The target was a MoaD/ThiS family protein from a Deltaproteobacteria bacterium, one of a group of small, ubiquitin-like sulfur carriers. Its binding site covered the face of a sheet, neighbouring loops and the C-terminal tail. The binder was a nanobody of 122 residues, numbered here sequentially rather than by an antibody scheme. All structures and outcomes below are computed predictions, not laboratory measurements.

Target sequence: MLVRVEFVGLPELRKAAGSREISLELRNTTLGGLIGELERLHGPIARRSLLAPDGAQVDQSIQVLRNGSEWLSREDLGAPLRSGDRITFMLMVAGG

Starting nanobody: QVQLQESGGGSVQAGGSLKLSCAASGRTSGILNWGWFRQAPGQDREFVATINFLGDTLYADSVKGRFTISRDNAKNTGYLQMNSLKPEDTAVYYCAAGTPSRRSFRDGYGYWGQGTQVTVSS

Structure prediction before any mutation:
């Protein structure tokens, strides 16, 4: 399954990925699977930037937008993705 | 408590421009992130634009290149400059602002305005 990923306000992760927007092939086709693939390809900065400290959900400082219009739940790493989805991770606020 | 009040809505012909303002009042210290959403009759509310605490911006595909989000931290005010307006932009526009708390999760913002009508005639 092919998806596109965009990073906003995440300078270390953007630098590690080499681009503001990248394409990924996924075997695990969930939001959690996407984040896991980012970690596999670009190292632990992906997990540190995108996940809550316990790893059970997206960090509360991060908003996840699908296809330029739909906000996905941060608490549902099992959320299914569709082929051709564009997923945007945006840092909304400084951590607390 | 924070209250958000939108202004600047109205009617304009296609191709025209409007600038929306969103004034925050109450305990407004630390409001740095702002968002704009819109809802046309019979449709779900949709994301328009957001600006984060660092000043990074994100736009819905339907408005990129035509709309600009900004803010004035000293005035606790967010803005949406809307250029090259189309009839499809007709909607009630809502501002949103503030850091989500652990229990605040309405589209990622703690506070919401009541909305302002924008009508674009062909």
């Amino acid at each position: 399954m092919l998806v596109r990923v965009e990073f906003v306000g995440l300078p270390e992760l953007r630098k590690a990925a080499g681009s503001r927007e990248i394409s990924l092939e996924l075997r695990n086709t969930t939001l959690g699977g996407l984040i896991g693939e980012l970690e596999r390809l670009h190292g632990p900065i992906a997990r540190r930037s995108l996940l809550a400290p316990d790893g059970a959900q997206v960090d509360q400082s991060i908003q996840v937008l699908r296809n330029g219009s739909e906000w996905l739940s941060r608490e549902d790493l099992g959320a299914p993705l569709r082929s051709g989805d564009r997923i945007t991770f945006m840092l909304m606020v400084a951590g607390g | 408590q924070v209250q958000l009040q939108e202004s600047g809505g109205g009617s304009v012909q296609a191709g025209g421009s409007l600038k929306l303002s969103c004034a925050a009042s109450g305990r407004t210290s630390g409001i740095l992130n702002w968002g704009w959403f819109r809802q046309a009759p019979g449709q779900d509310r949709e994301f328009v634009a957001t600006i984060n605490f660092l000043g990074d911006t994100l736009y819905a595909d339907s408005v990129k290149g035509r709309f600009t989000i900004s803010r004035d931290n000293a005035k606790n005010t967010g803005y949406l400059q809307m250029n090259s307006l189309k009839p499809e932009d007709t909607a009630v526009y809502y501002c949103a602002a503030g850091t989500p708390s652990r229990r605040s999760f309405r589209d990622g913002y703690g506070y919401w305005g009541q909305g302002t009508q924008v009508t674009v005639s062909s």

At the outset, the binder's framework residues Phe37 and Phe47 met the target's Trp71, and its Asp61 formed a salt bridge with the target's Arg86. CDR2 lay along the target's Met90 to Ala94, while CDR1 and CDR3 both reached its Val93. Each trial was compared with the reference, the best design up to that point.

## Trial 1: L32A + L54E

L32A + L54E was predicted to strengthen binding and became the reference. In CDR1, neither leucine nor alanine at 32 made steady contact, and in CDR2 glutamate gave up Leu54's faint touch on the target's Gly9. The binder's Asn33 gained packing and a hydrogen bond to the backbone of the target's Met92, although its Phe53 lost a backbone bond there. The benefit may have been indirect, and neither change can be credited alone.

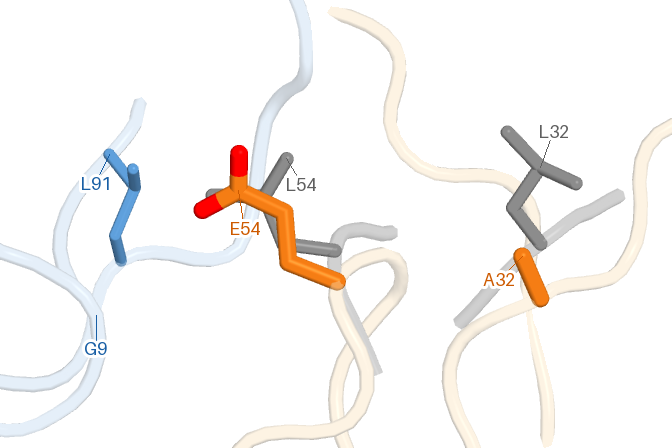
L54E and L32A near the target's Gly9 and Leu91, with old side chains gray, new ones orange and target residues blue. Each close-up shows one of several predicted models, with close polar atoms joined by dashes; the text counts only contacts that most of the models share.

## Trial 2: F53D + P100A

With F53D + P100A, predicted binding strengthened again, and both changes were kept. The binder's Phe53 had rested against the target's Leu91 to Ala94. Aspartate still touched Val93 and Ala94 and hydrogen-bonded to the backbone of Ala94 and Gly95. In CDR3, Ala100 only grazed the target's Val93, giving up proline's packing and backbone bond with Ala94, while the binder's Ala32 and Glu54 gained contact with the tail. A carboxylate suits exposed backbone NH groups, a plausible reason for the gain, though the changes were not separated.

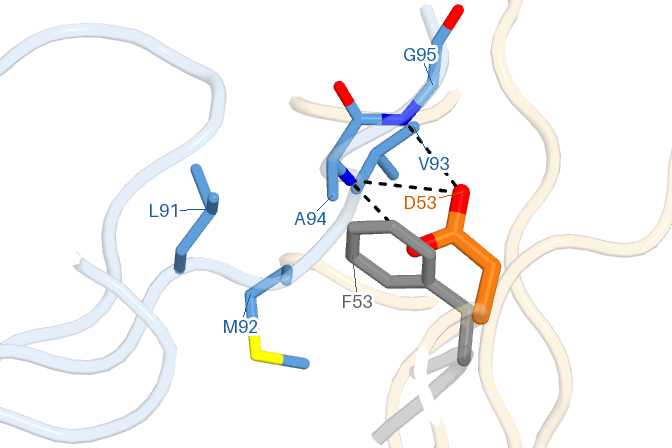
F53D beside the target's Leu91 to Gly95.

## Trial 3: N33K + D56T

N33K + D56T was predicted to weaken binding greatly. The binder's Asn33 had touched the target's Met92, and its Asp56, in CDR2, the target's Gly9. The variant could not be placed reliably. A long, charged lysine may fit poorly beside methionine, but threonine could also have contributed.

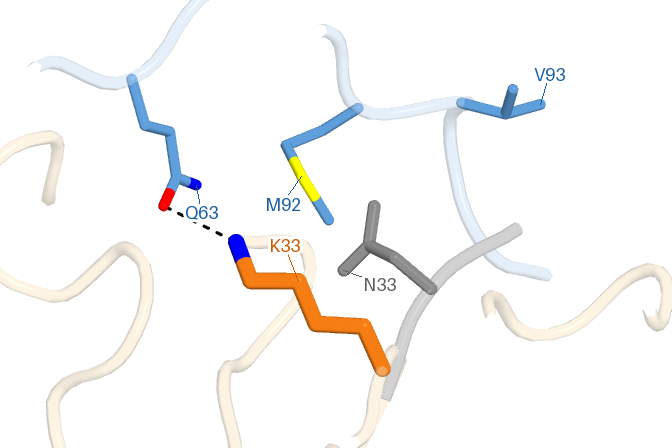
N33K near the target's Gln63, Met92 and Val93.

## Trial 4: N33L

On its own, N33L sharply weakened predicted binding. Again the binding geometry was uncertain. Leucine is close to asparagine in size, which suggests that the polar amide mattered, perhaps for the backbone bond to the target's Met92 seen in trial 1.

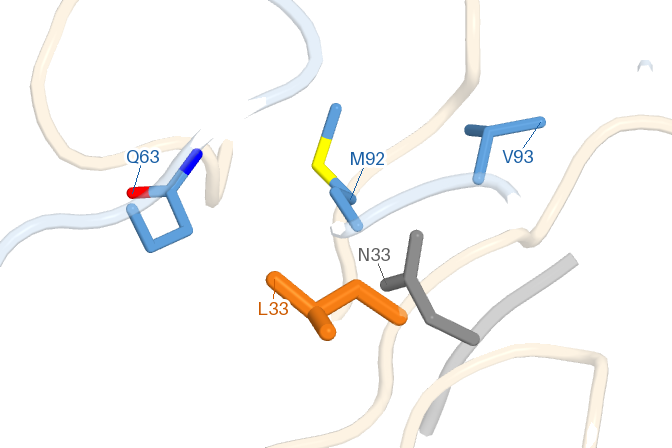
N33L with the target's Gln63, Met92 and Val93.

## Trial 5: R102N

R102N left predicted binding essentially unchanged, so the reference stayed. Arginine in this CDR3 position had leaned on the target's Gln60, whereas asparagine found no lasting partner. That contact apparently contributed little.

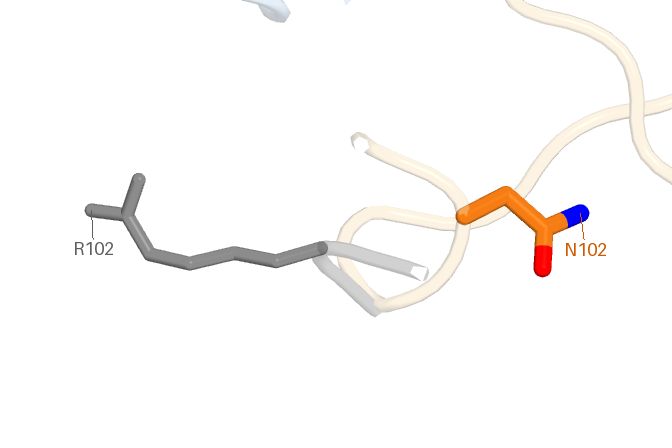
R102N, with the old binder laid onto the new pose and no target residue close enough to draw.

## Trial 6: L58E

A large weakening of binding was predicted for L58E. In CDR2, Leu58 had nestled against the target's Leu65, Thr88 and Met90, and the variant had no dependable placement. Burying a charge on this mostly nonpolar patch would probably be costly.

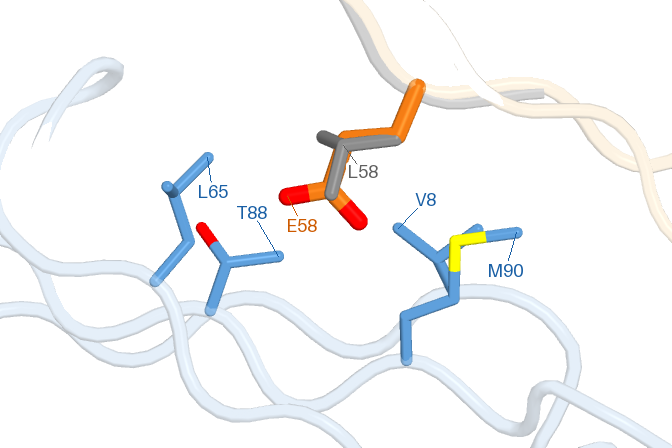
L58E laid onto the earlier pose, near the target's Val8, Leu65, Thr88 and Met90.

## Trial 7: T50R

T50R was predicted to weaken binding severely. The small CDR2 threonine had sat against the target's Met90, and with arginine no trustworthy complex emerged. The spot probably lacked both room and a partner for the charge.

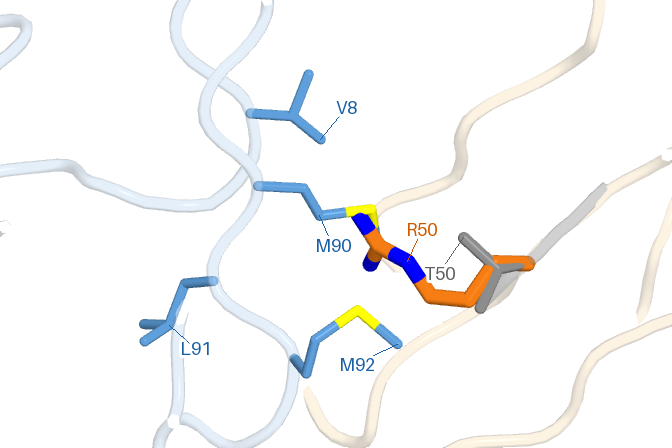
T50R laid onto the earlier pose, near the target's Val8 and Met90 to Met92.

## Trial 8: A100V + D107L

For A100V + D107L, predicted binding was much weaker. In CDR3, valine lost alanine's light contact with the target's Val93. Leu107 reached the target's Trp71, but the bond between the binder's backbone at 107 and the target's Gln63 disappeared, as did the bond from the binder's Asp53 to Gly95. The new nonpolar contact seemingly could not compensate, though either change could have been responsible.

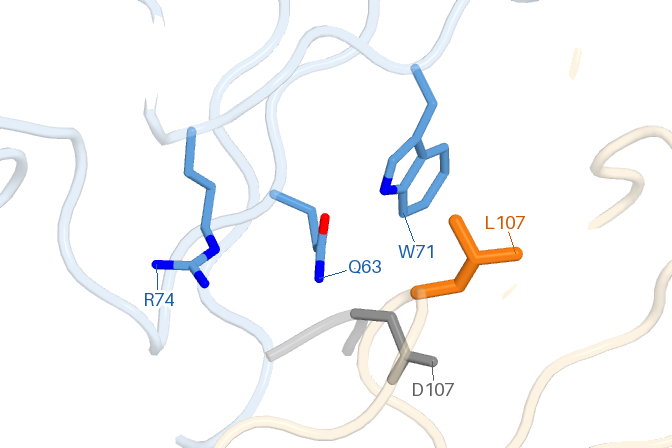
D107L beside the target's Gln63, Trp71 and Arg74.

## Trial 9: R103P

R103P was predicted to strengthen binding and was carried forward. Arginine had made no steady contact from CDR3, whereas proline settled against the target's Gln60 and Val93. The binder's Phe105 now reached the target's Met92 and its Tyr109 left it, while Phe105's backbone bond to the target's Arg74 was lost. Proline restricts the backbone, so it may have held the loop in a better-fitting shape.

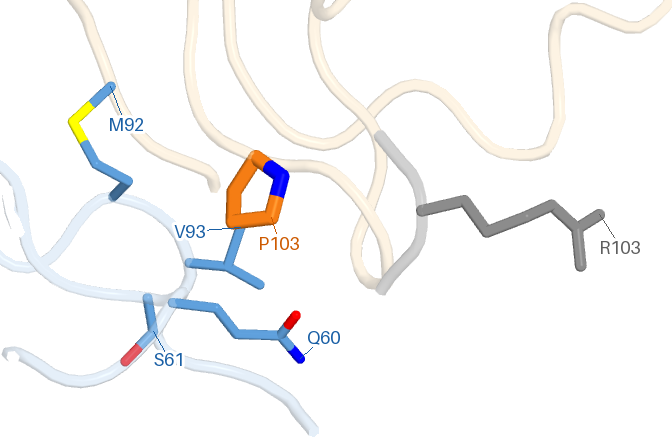
R103P, with the old binder laid onto the new pose, near the target's Gln60, Ser61, Met92 and Val93.

## Trial 10: D53L

Predicted binding weakened substantially with D53L. Leucine merely brushed the target's Met92, losing aspartate's packing and both bonds to the tail's backbone. The binder's Asn33 also lost its bond to Met92. This single change supported the idea that the tail needed a hydrogen-bond acceptor here.

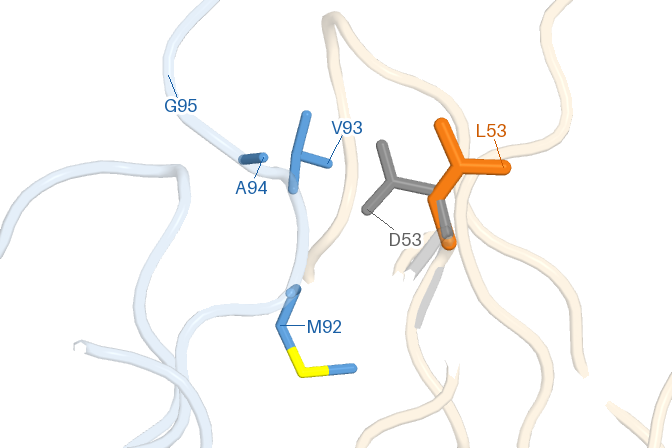
D53L beside the target's Met92 to Gly95.

## Trial 11: D53L + P103L

D53L + P103L was likewise predicted to weaken binding greatly. The binder's Leu53 had no persistent contact, and its Leu103 only skimmed the target's Gln60, losing Val93. Since D53L was already damaging alone, the effect of P103L remained unclear.

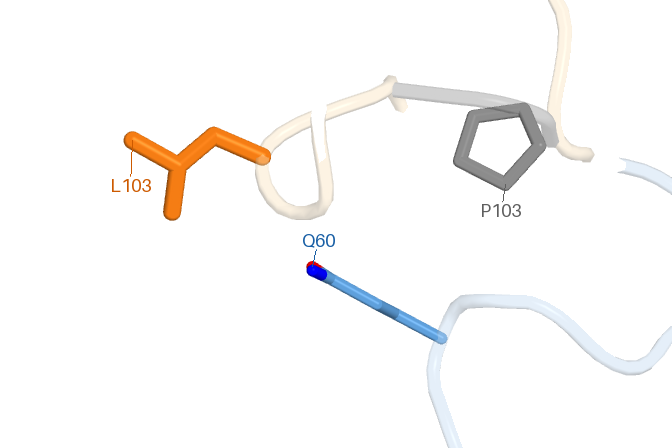
P103L, with the old binder laid onto the new pose, near the target's Gln60.

## Trial 12: D53E + S101A

The pair D53E + S101A gave far weaker predicted binding. Glutamate kept the bond to the target's Ala94 but lost the Gly95 bond and the packing. In CDR3, alanine at 101 touched the target's Gln60 as lightly as serine had. Aspartate's shorter reach may therefore have mattered as well as its charge, although S101A cannot be excluded.

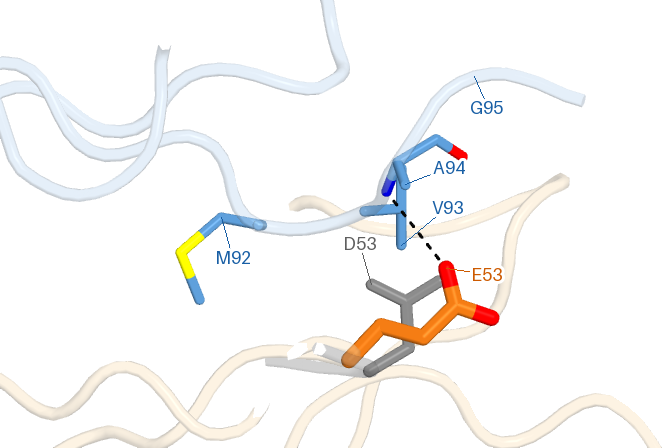
D53E beside the target's Met92 to Gly95.

## Trial 13: F105I

F105I was predicted to strengthen binding and became the reference. Phenylalanine had contacted the target's Met92, while isoleucine touched both Met92 and Trp71. Nearby in CDR3, Ser101 and Ser104 gained hydrogen bonds to the target's Gln60, and Ser104 another to its Arg74. The smaller, branched side chain probably let the loop seat more snugly.

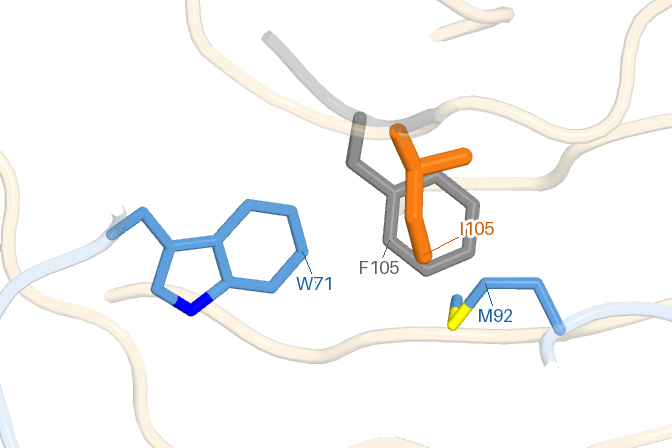
F105I with the target's Trp71 and Met92.

## Trial 14: N33F + Y109H

N33F + Y109H markedly weakened predicted binding. The binder's Phe33 still touched the target's Met92 but could not hydrogen-bond to its backbone. In CDR3, histidine lost Tyr109's bond to the target's Glu75, and Pro103 slipped off the target's Val93. Either change could have contributed.

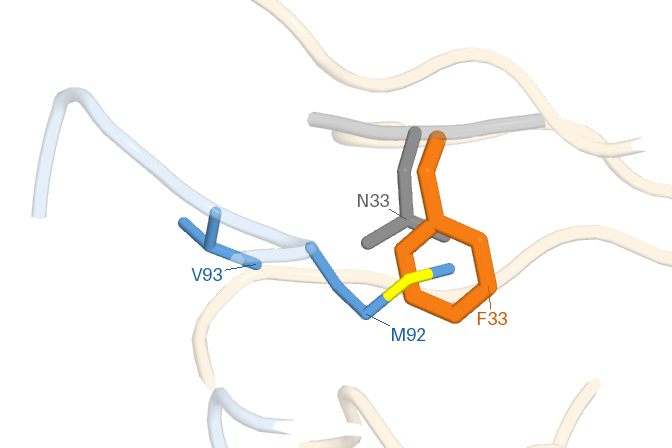
N33F beside the target's Met92 and Val93.

## Trial 15: N33S + P103Q

With N33S + P103Q, binding was predicted to be much weaker. The binder's Ser33 scarcely reached the target's Met92 and lost the backbone bond. Gln103 traded proline's packing against the target's Gln60, Ser61 and Val93 for glancing contacts with Gln60 and Arg74. Serine may have been too short and glutamine too flexible, but their effects were not separated.

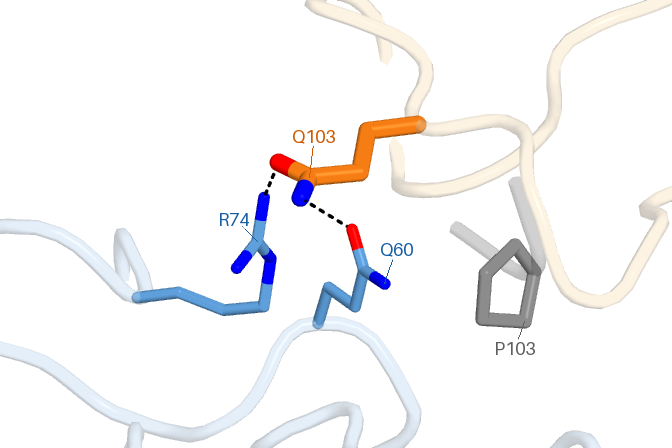
P103Q, with the old binder laid onto the new pose, near the target's Gln60 and Arg74.

## Trial 16: R106E

R106E was predicted to weaken binding considerably. Both side chains touched the target's Trp71 from CDR3, but the binder's Ser101 and Ser104 lost their bonds to the target's Gln60. Arginine can interact favorably with an aromatic face in a way glutamate cannot, so the reversed charge may have unsettled the loop.

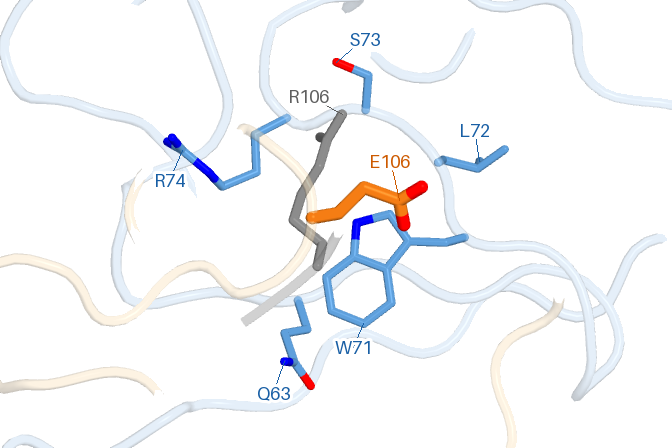
R106E near the target's Gln63 and Trp71 to Arg74.

## The final design

The best design came from trial 13 and carried L32A + F53D + L54E + P100A + R103P + F105I. Its interface was modelled with confidence, and it was predicted to bind far more strongly than the start.

Final nanobody: QVQLQESGGGSVQAGGSLKLSCAASGRTSGIANWGWFRQAPGQDREFVATINDEGDTLYADSVKGRFTISRDNAKNTGYLQMNSLKPEDTAVYYCAAGTASRPSIRDGYGYWGQGTQVTVSS

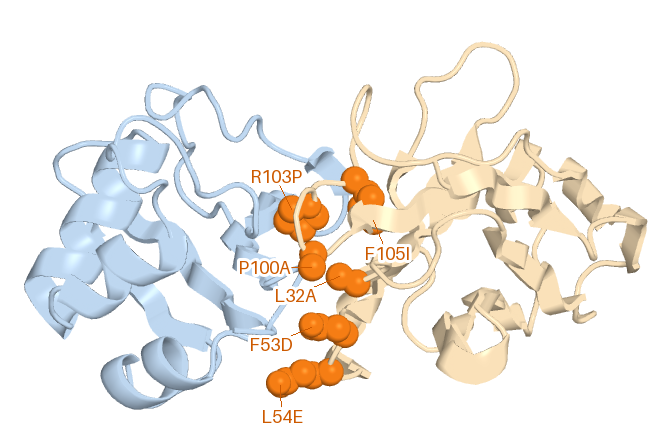
The final complex, with the target pale blue, the binder pale orange and side chains that differ from the start as orange spheres.

## What this target wants

The predictions favored short polar side chains facing the backbone of the target's tail: the binder's Asn33 at Met92, and its Asp53 at Ala94 and Gly95. Every variant that replaced either fared far worse, with leucine tested alone at both positions.

On the target's sheet, they favored compact, uncharged residues, with the binder's Thr50 and Leu58 against Met90. The framework's Phe37 and Phe47 at the target's Trp71, and its Asp61 at the target's Arg86, were present at both start and finish but went untested.

In CDR3, they favored rigid Pro103 near the target's Gln60 and Val93, branched Ile105 against its Trp71 and Met92, and positive Arg106 beside Trp71, while position 102 tolerated asparagine. They argued against glutamate at 58 or 106, arginine at 50, and trading hydrogen bonds to the tail for nonpolar bulk.